# Nanobody replacements against a DUF6950 family protein

The target is a DUF6950 family protein from the Rhizobium/Agrobacterium group.

Target sequence: MMCIEGALRAYVEAAEKQPVVWGESDCSAWAAKWVGAFHGRKLSVPHWRSQVEARQLIAEAGSLAALWTKVLSEYGLQQRYGAPEAGDVGIIETQVAGQVGVIFIHDALVVWRGEPAGARFLRPHPKAIVKVWALI

Starting nanobody, numbered sequentially along the chain: QVQLQESGGGLVQAGGSLRLSCAASGIEVDIADAAWYRQTPGKQRERIAIITRGGITNYVDSVKGRFTISRDDAKNTMYLQMNSLIPEDTAVYYCNLDIRGRYLSFNFWGRGTQVTVSS

The two are predicted to dock like this:
């Protein structure tokens, strides 16, 4: 009964020991790739190797939320309109970094990746939550 | 990355006071239970004070009435006010944040700060 929670703990703990790598484990990619890690199938995401390339791809899509909508809808996830559940992924708006990708844990808390390394934890203001996708 | 950094330790004479600070980054202190631990060489780390995310405080008997745990959410910092210090309070002090859930918890530690109480 803890498959999502146990897998999420392992995913987050693995990130604590790893530097942010643009295109792999940055704030635009890491939370989305959790979906592929959980389901055992890779997402079809655009490739980037730097923050500059990431910003260009995001701008071409319109926003990070728009990019994730395309990727996650093609993957088969449904948007969640109610309260987020542990393991769900989403986009929040931040004052400093703009939109970032997050993984939800309990109590509407989120975990996300930003430079230089590791995972970060916060409770987003409800109005900061842009979009949520159900993990299952 | 979650990082907790203690400061405010040092050498103090018995009867004196110190205020320890723990600045947090990568985590908001108000989403977690916050605690202070201390450790002397050869002994296990001991929790001496806790403030829950709901604001409830508890202390071990050896520090009750002398130590006060608090936090400042705006500064993302927690504190330990240590009064009436005695040589037995000499230890490395660690701050700790614990995001506690029913099936999933995350636990974070600072590097520690030395407090030495001379007679």
């Amino acid at each position: 009964m803890m498959c999502i929670e146990g897998a999420l703990r392992a995913y987050v703990e693995a990130a604590e020991k790893q530097p942010v790598v643009w295109g792999e484990s940055d704030c635009s990619a890491w939370a989305a790739k959790w979906v592929g890690a959980f389901h055992g199938r890779k997402l079809s995401v655009p490739h980037w190797r730097s923050q500059v390339e990431a910003r260009q791809l995001i701008a071409e899509a319109g926003s990070l939320a728009a990019l994730w909508t395309k990727v996650l809808s093609e993957y088969g996830l449904q948007q969640r309109y109610g309260a987020p559940e542990a393991g769900d992924v989403g986009i929040i708006e931040t004052q400093v970094a703009g939109q970032v990708g997050v993984i939800f844990i309990h109590d509407a808390l989120v975990v996300w990746r930003g430079e230089p390394a590791g995972a970060r934890f916060l409770r987003p203001h409800p109005k900061a939550i842009v979009k949520v996708w159900a993990l299952i | 990355q979650v990082q907790l950094q203690e400061s405010g330790g040092g050498l103090v004479q018995a009867g004196g006071s110190l205020r320890l600070s723990c600045a947090a980054s990568g985590i908001e202190v108000d989403i977690a239970d916050a605690a202070w631990y201390r450790q002397t060489p050869g002994k296990q780390r001991e929790r001496i004070a806790i403030i829950t995310r709901g604001g409830i405080t508890n202390y071990v008997d050896s520090v009750k009435g002398r130590f006060t745990i608090s936090r400042d959410d705006a500064k993302n910092t927690m504190y330990l006010q240590m009064n009436s210090l005695i040589p037995e309070d000499t230890a490395v002090y660690y701050c700790n944040l614990d995001i506690r859930g029913r099936y999933l918890s995350f636990n974070f530690w600072g590097r520690g700060t030395q407090v030495t109480v001379s007679s």

All structures and effects here come from comparing computed models, not from measurements.

## 1. E28->D and R100->L

In the binder's CDR1, E28 rests against target L122 and hydrogen-bonds to the backbone of target R123. In CDR3, R100 only grazes target H106.

The predicted affinity of this mutant is severely compromised. It has no reliable pose, and the starting design remains the parent. The shorter aspartate may fall short of the target backbone, though neither replacement is tested alone.

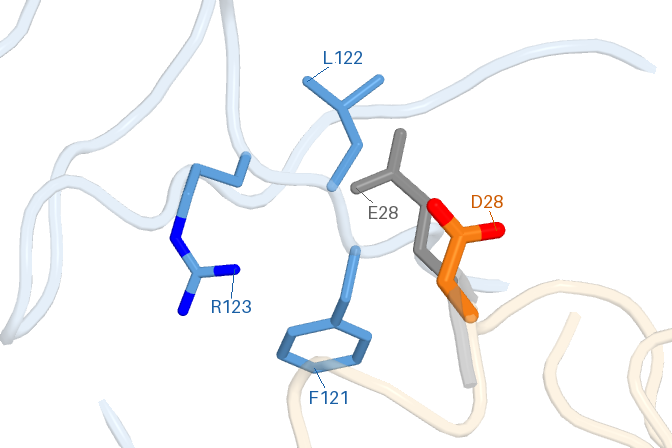
E28->D beside target F121, L122 and R123, with the old side chain gray, the new one orange and target residues blue. Throughout, dashed lines are the polar contacts of just the one model drawn; only those that persist from model to model count as bonds in the text.

## 2. G26->S, I99->V and Y103->P

Binder G26, in CDR1, makes a backbone-to-backbone hydrogen bond with target F121. In CDR3, I99 lies against that same phenylalanine, and Y103 brushes target E5.

This mutant is predicted to be strongly affinity-lowering and is dropped. Its placement is too uncertain to reveal contacts. Valine may cover less of target F121, and proline may distort CDR3 by restricting its backbone.

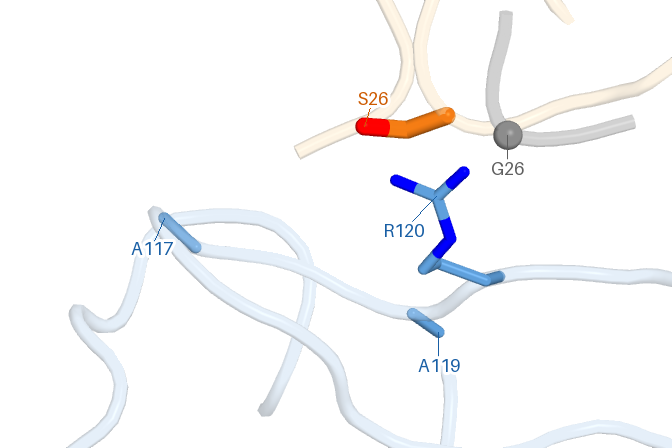
G26->S near target A117, A119 and R120.

## 3. I99->A, S105->F and F108->V

CDR3 residues I99 and F108 both touch target F121, while the backbone of binder S105 hydrogen-bonds to target R9.

Following these replacements, the modelled complex shows greatly impaired binding and no dependable arrangement, so the parent stays. Shrinking two hydrophobic side chains plausibly strips packing from target F121, although the added bulk at binder position 105 could also matter.

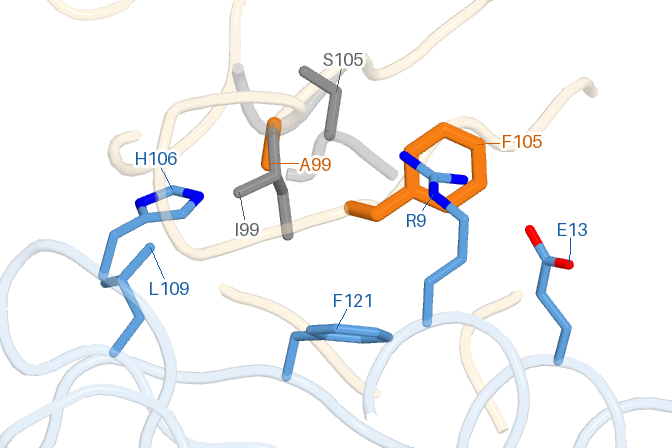
S105->F and I99->A, laid onto the parent's pose, with target R9, E13, H106, L109 and F121.

## 4. R100->S and S105->R

Binder R100 sits at the fringe of target H106, and binder S105 uses its backbone to bond with target R9.

Predicted affinity for this pair is essentially unaltered, and the parent is kept. Both new residues behave like the old ones, as expected for a marginal contact and a backbone bond. Elsewhere, the backbones of binder I99 and G101 gain hydrogen bonds to target H106 as binder L104 loses its own. Binder I99 also reaches target L109, while CDR1 loses packing against target L122 and R123. These shifts may roughly cancel.

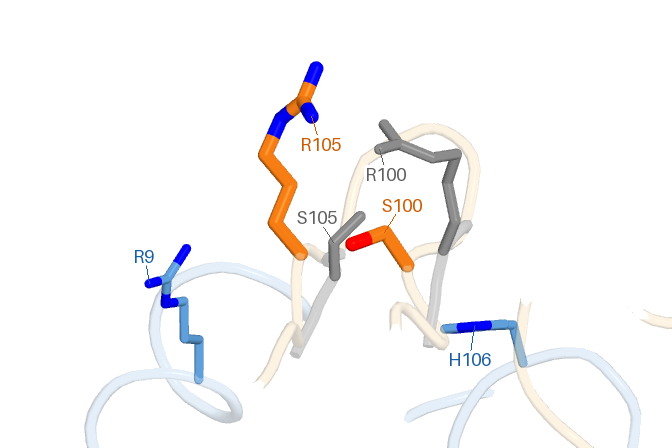
S105->R and R100->S with target R9 and H106.

## 5. G26->F and L104->N

Binder G26 pairs with the backbone of target F121. L104, in CDR3, nestles among target I105 and the helix residues E5 and R9, and its backbone bonds to target H106.

The mutant is computed to be affinity-lowering and is set aside, with no trustworthy pose. Polar asparagine probably suits the nonpolar parts of these side chains less well than leucine, but the large new ring at position 26 may share the blame.

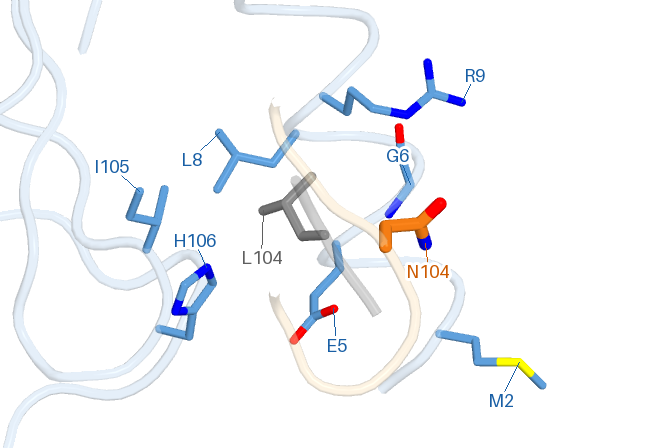
L104->N among target E5, L8, R9, I105 and H106.

## 6. F106->L and F108->H

In CDR3, F106 spans the target's helix, at R9 and V12, and its strands, at I105 and F121. Binder F108 also leans on target F121.

With both replacements, predicted binding is sharply impaired, and the parent stands. No convincing complex emerges. Exchanging two phenyl rings for a smaller leucine and a more polar histidine likely thins the hydrophobic cluster around target F121.

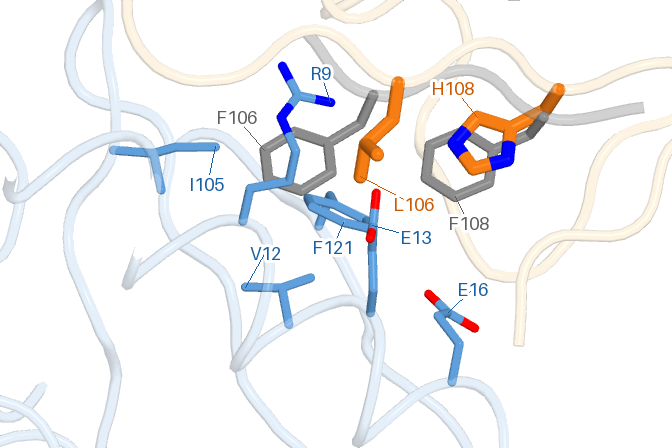
F106->L and F108->H with target R9, V12, I105 and F121.

## 7. E28->Q and G101->R

Binder E28 contacts target L122 and the backbone of target R123. G101, in CDR3, hardly reaches target H106.

Predicted affinity for this pair is improved, and the mutant becomes the parent. Q28 keeps both glutamate contacts. R101 lies along target H106, D107 and L109 and forms a salt bridge with D107, despite the nearby positive charge of target R123. Binder R102 also meets target H106, while binder L104 loses its bond to that histidine and binder F106 leaves target I105. The arginine's new contacts are the likeliest source of the gain, though glutamine may contribute.

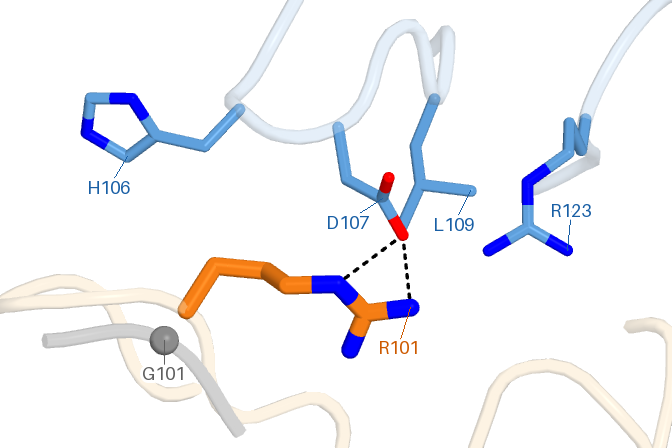
G101->R with target H106, D107, L109 and R123.

## 8. G26->D and I99->L

Both binder residues engage target F121, G26 through a backbone hydrogen bond and I99 through packing.

This mutant is modelled as affinity-enhancing, and both replacements pass into the parent. D26 retains the backbone bond and adds packing and a salt bridge with target R120. L99 still touches target F121. CDR1 also engages more fully: I27 meets target F121, Q28 pairs with that residue's backbone, and I31 reaches target L122. The new charge pair may anchor CDR1 along the strand, but its effect cannot be separated from leucine's.

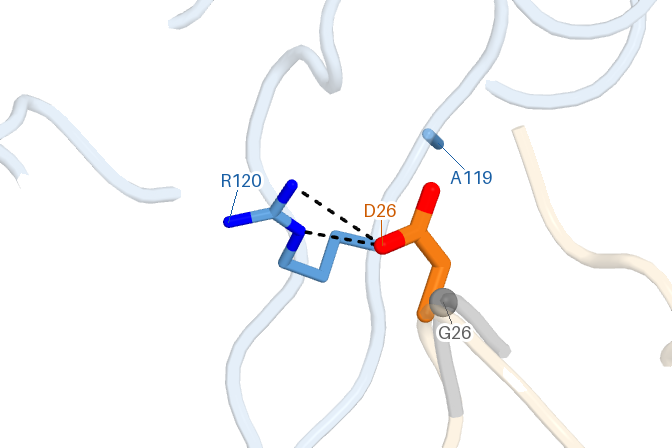
G26->D beside target A119 and R120.

## 9. L99->I, R102->L and L104->Y

In the parent's CDR3, L99 touches target F121, R102 touches target H106, and L104 fits among target E5, R9 and I105.

Following these replacements, the complex is expected to show much weaker binding, and the parent is retained. The pose is unresolved. Tyrosine may be too large for the leucine's niche, while the other two replacements could undo recently gained packing.

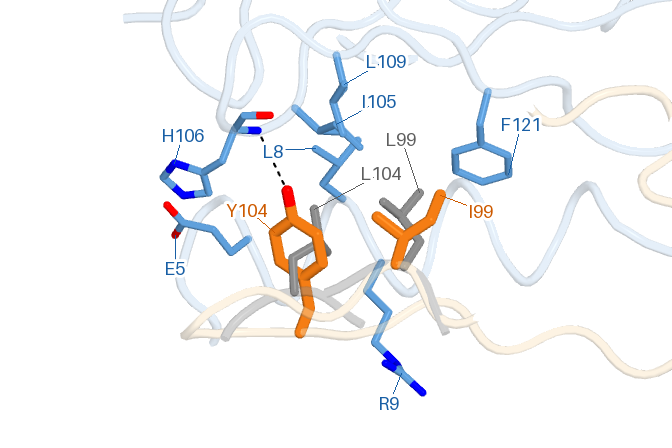
L104->Y and L99->I with target E5, R9, I105, L109 and F121.

## 10. R101->Y and Y103->F

Binder R101 forms the salt bridge with target D107 and contacts target H106 and L109. Binder Y103 now rests on target E5.

Computed affinity for this pair is heavily compromised, so neither replacement is kept. There is no reliable pose to inspect. Losing the salt bridge seems a likelier cause than losing the hydroxyl at position 103, though both go together.

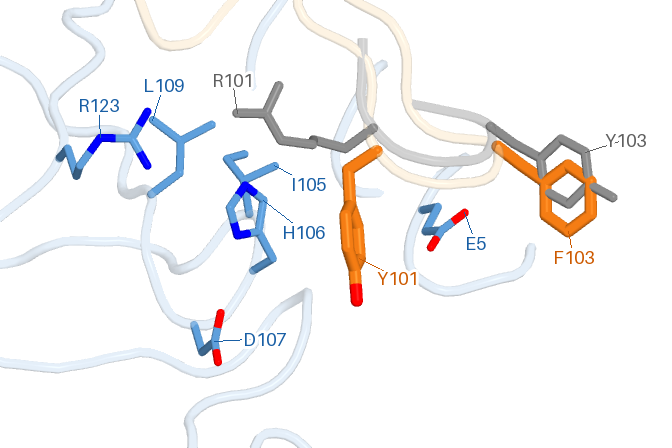
R101->Y and Y103->F with target E5, H106, D107, L109 and R123.

## 11. Q28->V and L99->M

Binder Q28 follows the target chain, bonding to the backbones of F121 and R123 and lying against L122. Binder L99 adjoins target F121.

The mutant is predicted to lower affinity substantially and is discarded, its placement uncertain. Valine has no side-chain group for the hydrogen bond to target R123, and flexible methionine may pack less firmly than leucine.

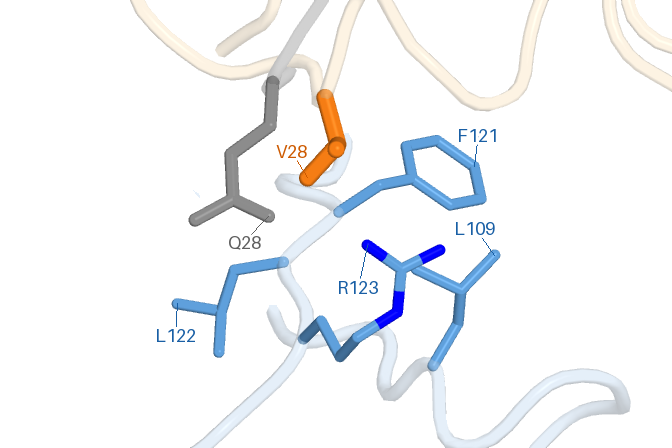
Q28->V near target L109, F121, L122 and R123.

## 12. D26->G, R101->A and F106->V

Binder D26 and R101 form salt bridges with target R120 and D107, respectively. Binder F106 covers target R9, V12 and F121.

After these replacements, modelled binding is severely impaired, leaving the parent in place. No credible pose remains. Removing two charge pairs and an aromatic ring could readily explain this, but their individual shares are unknown.

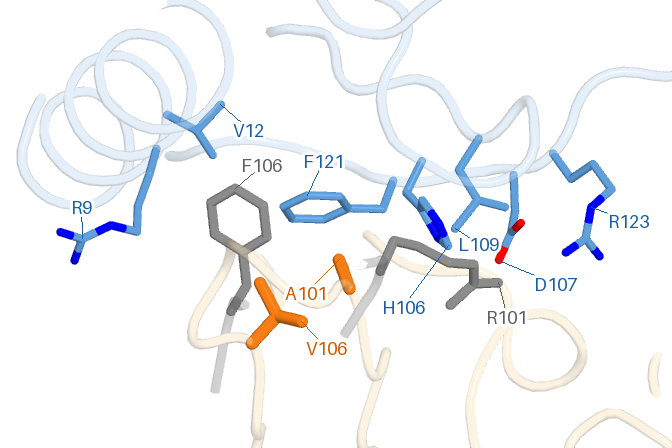
R101->A and F106->V with target R9, V12, H106, D107 and F121.

## 13. L99->Q and Y103->R

Binder L99 sits against the ring of target F121, and binder Y103 against target E5.

Expected affinity for this mutant is greatly compromised, and it is not carried forward. Its contacts cannot be assigned with confidence. A polar amide beside the hydrophobic ring is the more plausible problem, since arginine should be compatible with a neighbouring glutamate.

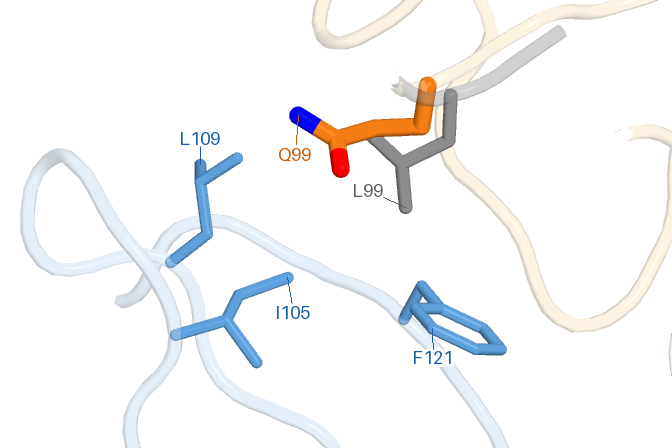
L99->Q with target I105, L109 and F121.

## 14. I27->M, I31->Y and F106->Y

All three binder residues touch target F121. I31 also contacts target L109, L122 and R123, and F106 contacts target R9 and V12.

This mutant is computed to be strongly affinity-lowering, with no settled pose, and the parent holds. Tyrosine may crowd position 31 or bring an unsatisfied hydroxyl into the nonpolar surroundings of position 106. Methionine may also disturb CDR1.

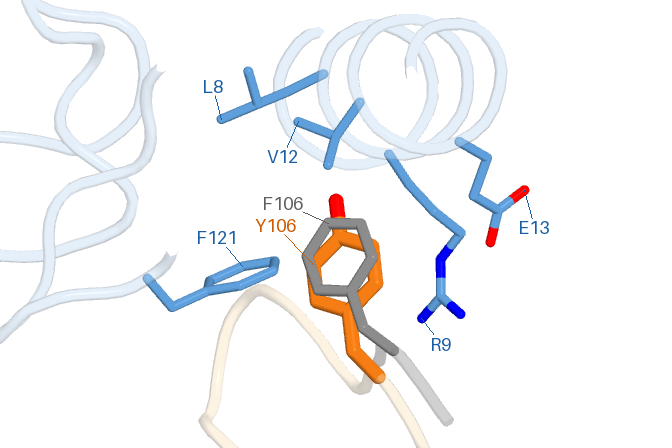
F106->Y among target L8, R9, V12, E13 and F121.

## 15. D30->S, Y103->R and F106->W

Binder D30, in CDR1, has no lasting contact with the target. Binder Y103 touches target E5, and binder F106 touches target R9, V12 and F121.

Following these replacements, the complex shows improved predicted binding, and the mutant becomes the parent. S30 still lacks a steady contact, and R103 rests on target E5. W106 keeps the phenylalanine's contacts and also reaches target I105, suggesting that the larger ring better fills the space between helix and strands, although its effect is not isolated. The presence of Y103->R here also points to L99->Q as the main liability in mutant 13.

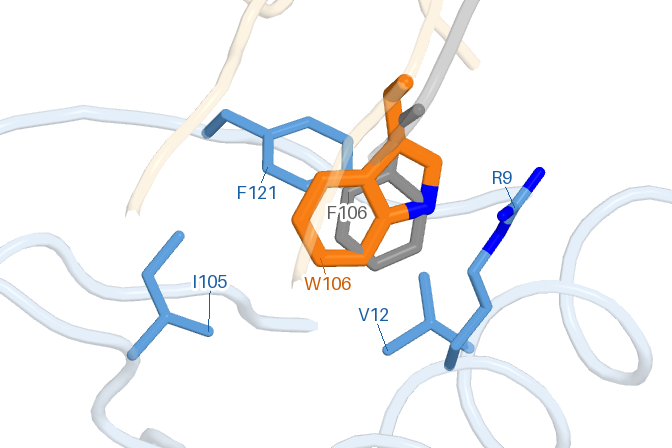
F106->W with target R9, V12, I105 and F121.

## The best design and what the target favors

Mutant 15 is the best overall, carrying G26->D, E28->Q, D30->S, I99->L, G101->R, Y103->R and F106->W. Its predicted binding is far better than the starting design's, and its modelled interface is moderately confident.

Final sequence: QVQLQESGGGLVQAGGSLRLSCAASDIQVSIADAAWYRQTPGKQRERIAIITRGGITNYVDSVKGRFTISRDDAKNTMYLQMNSLIPEDTAVYYCNLDLRRRRLSWNFWGRGTQVTVSS

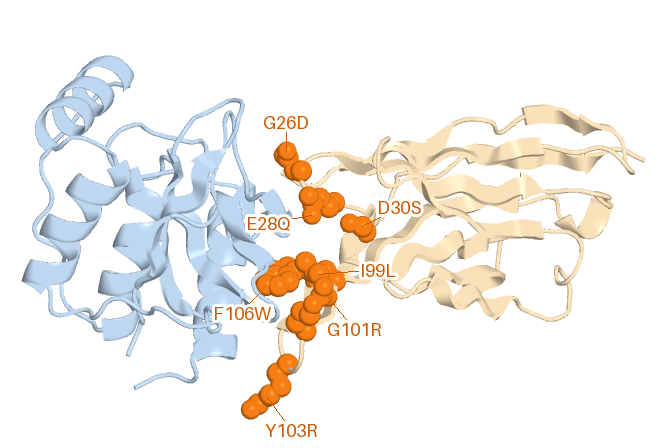
The whole final complex, with the target pale blue, the binder pale orange and side chains that differ from the start as orange spheres.

The predictions favor a hydrophobic cluster around target F121, built from binder V2, I27, I31, L99, W106 and F108. A large aromatic ring at binder position 106 and leucine at 104 extend this packing to target I105 and the helix bearing R9. Backbone hydrogen bonds from binder Q1, D26, Q28 and S105 support the arrangement, and position 28 seems to need a polar side chain long enough to reach the backbone of target R123.

Around the cluster, the models favor complementary charges: aspartate at binder position 26 for target R120, and arginine at 101 for target D107. Binder positions 30, 100, 103 and 105 accept at least some changes.

Because every mutant combines replacements, the warnings are inferences. The predictions argue against smaller or more polar residues at binder positions 99, 106 and 108, short side chains at 28, asparagine or tyrosine at 104, extra bulk at 31, and losing either salt bridge.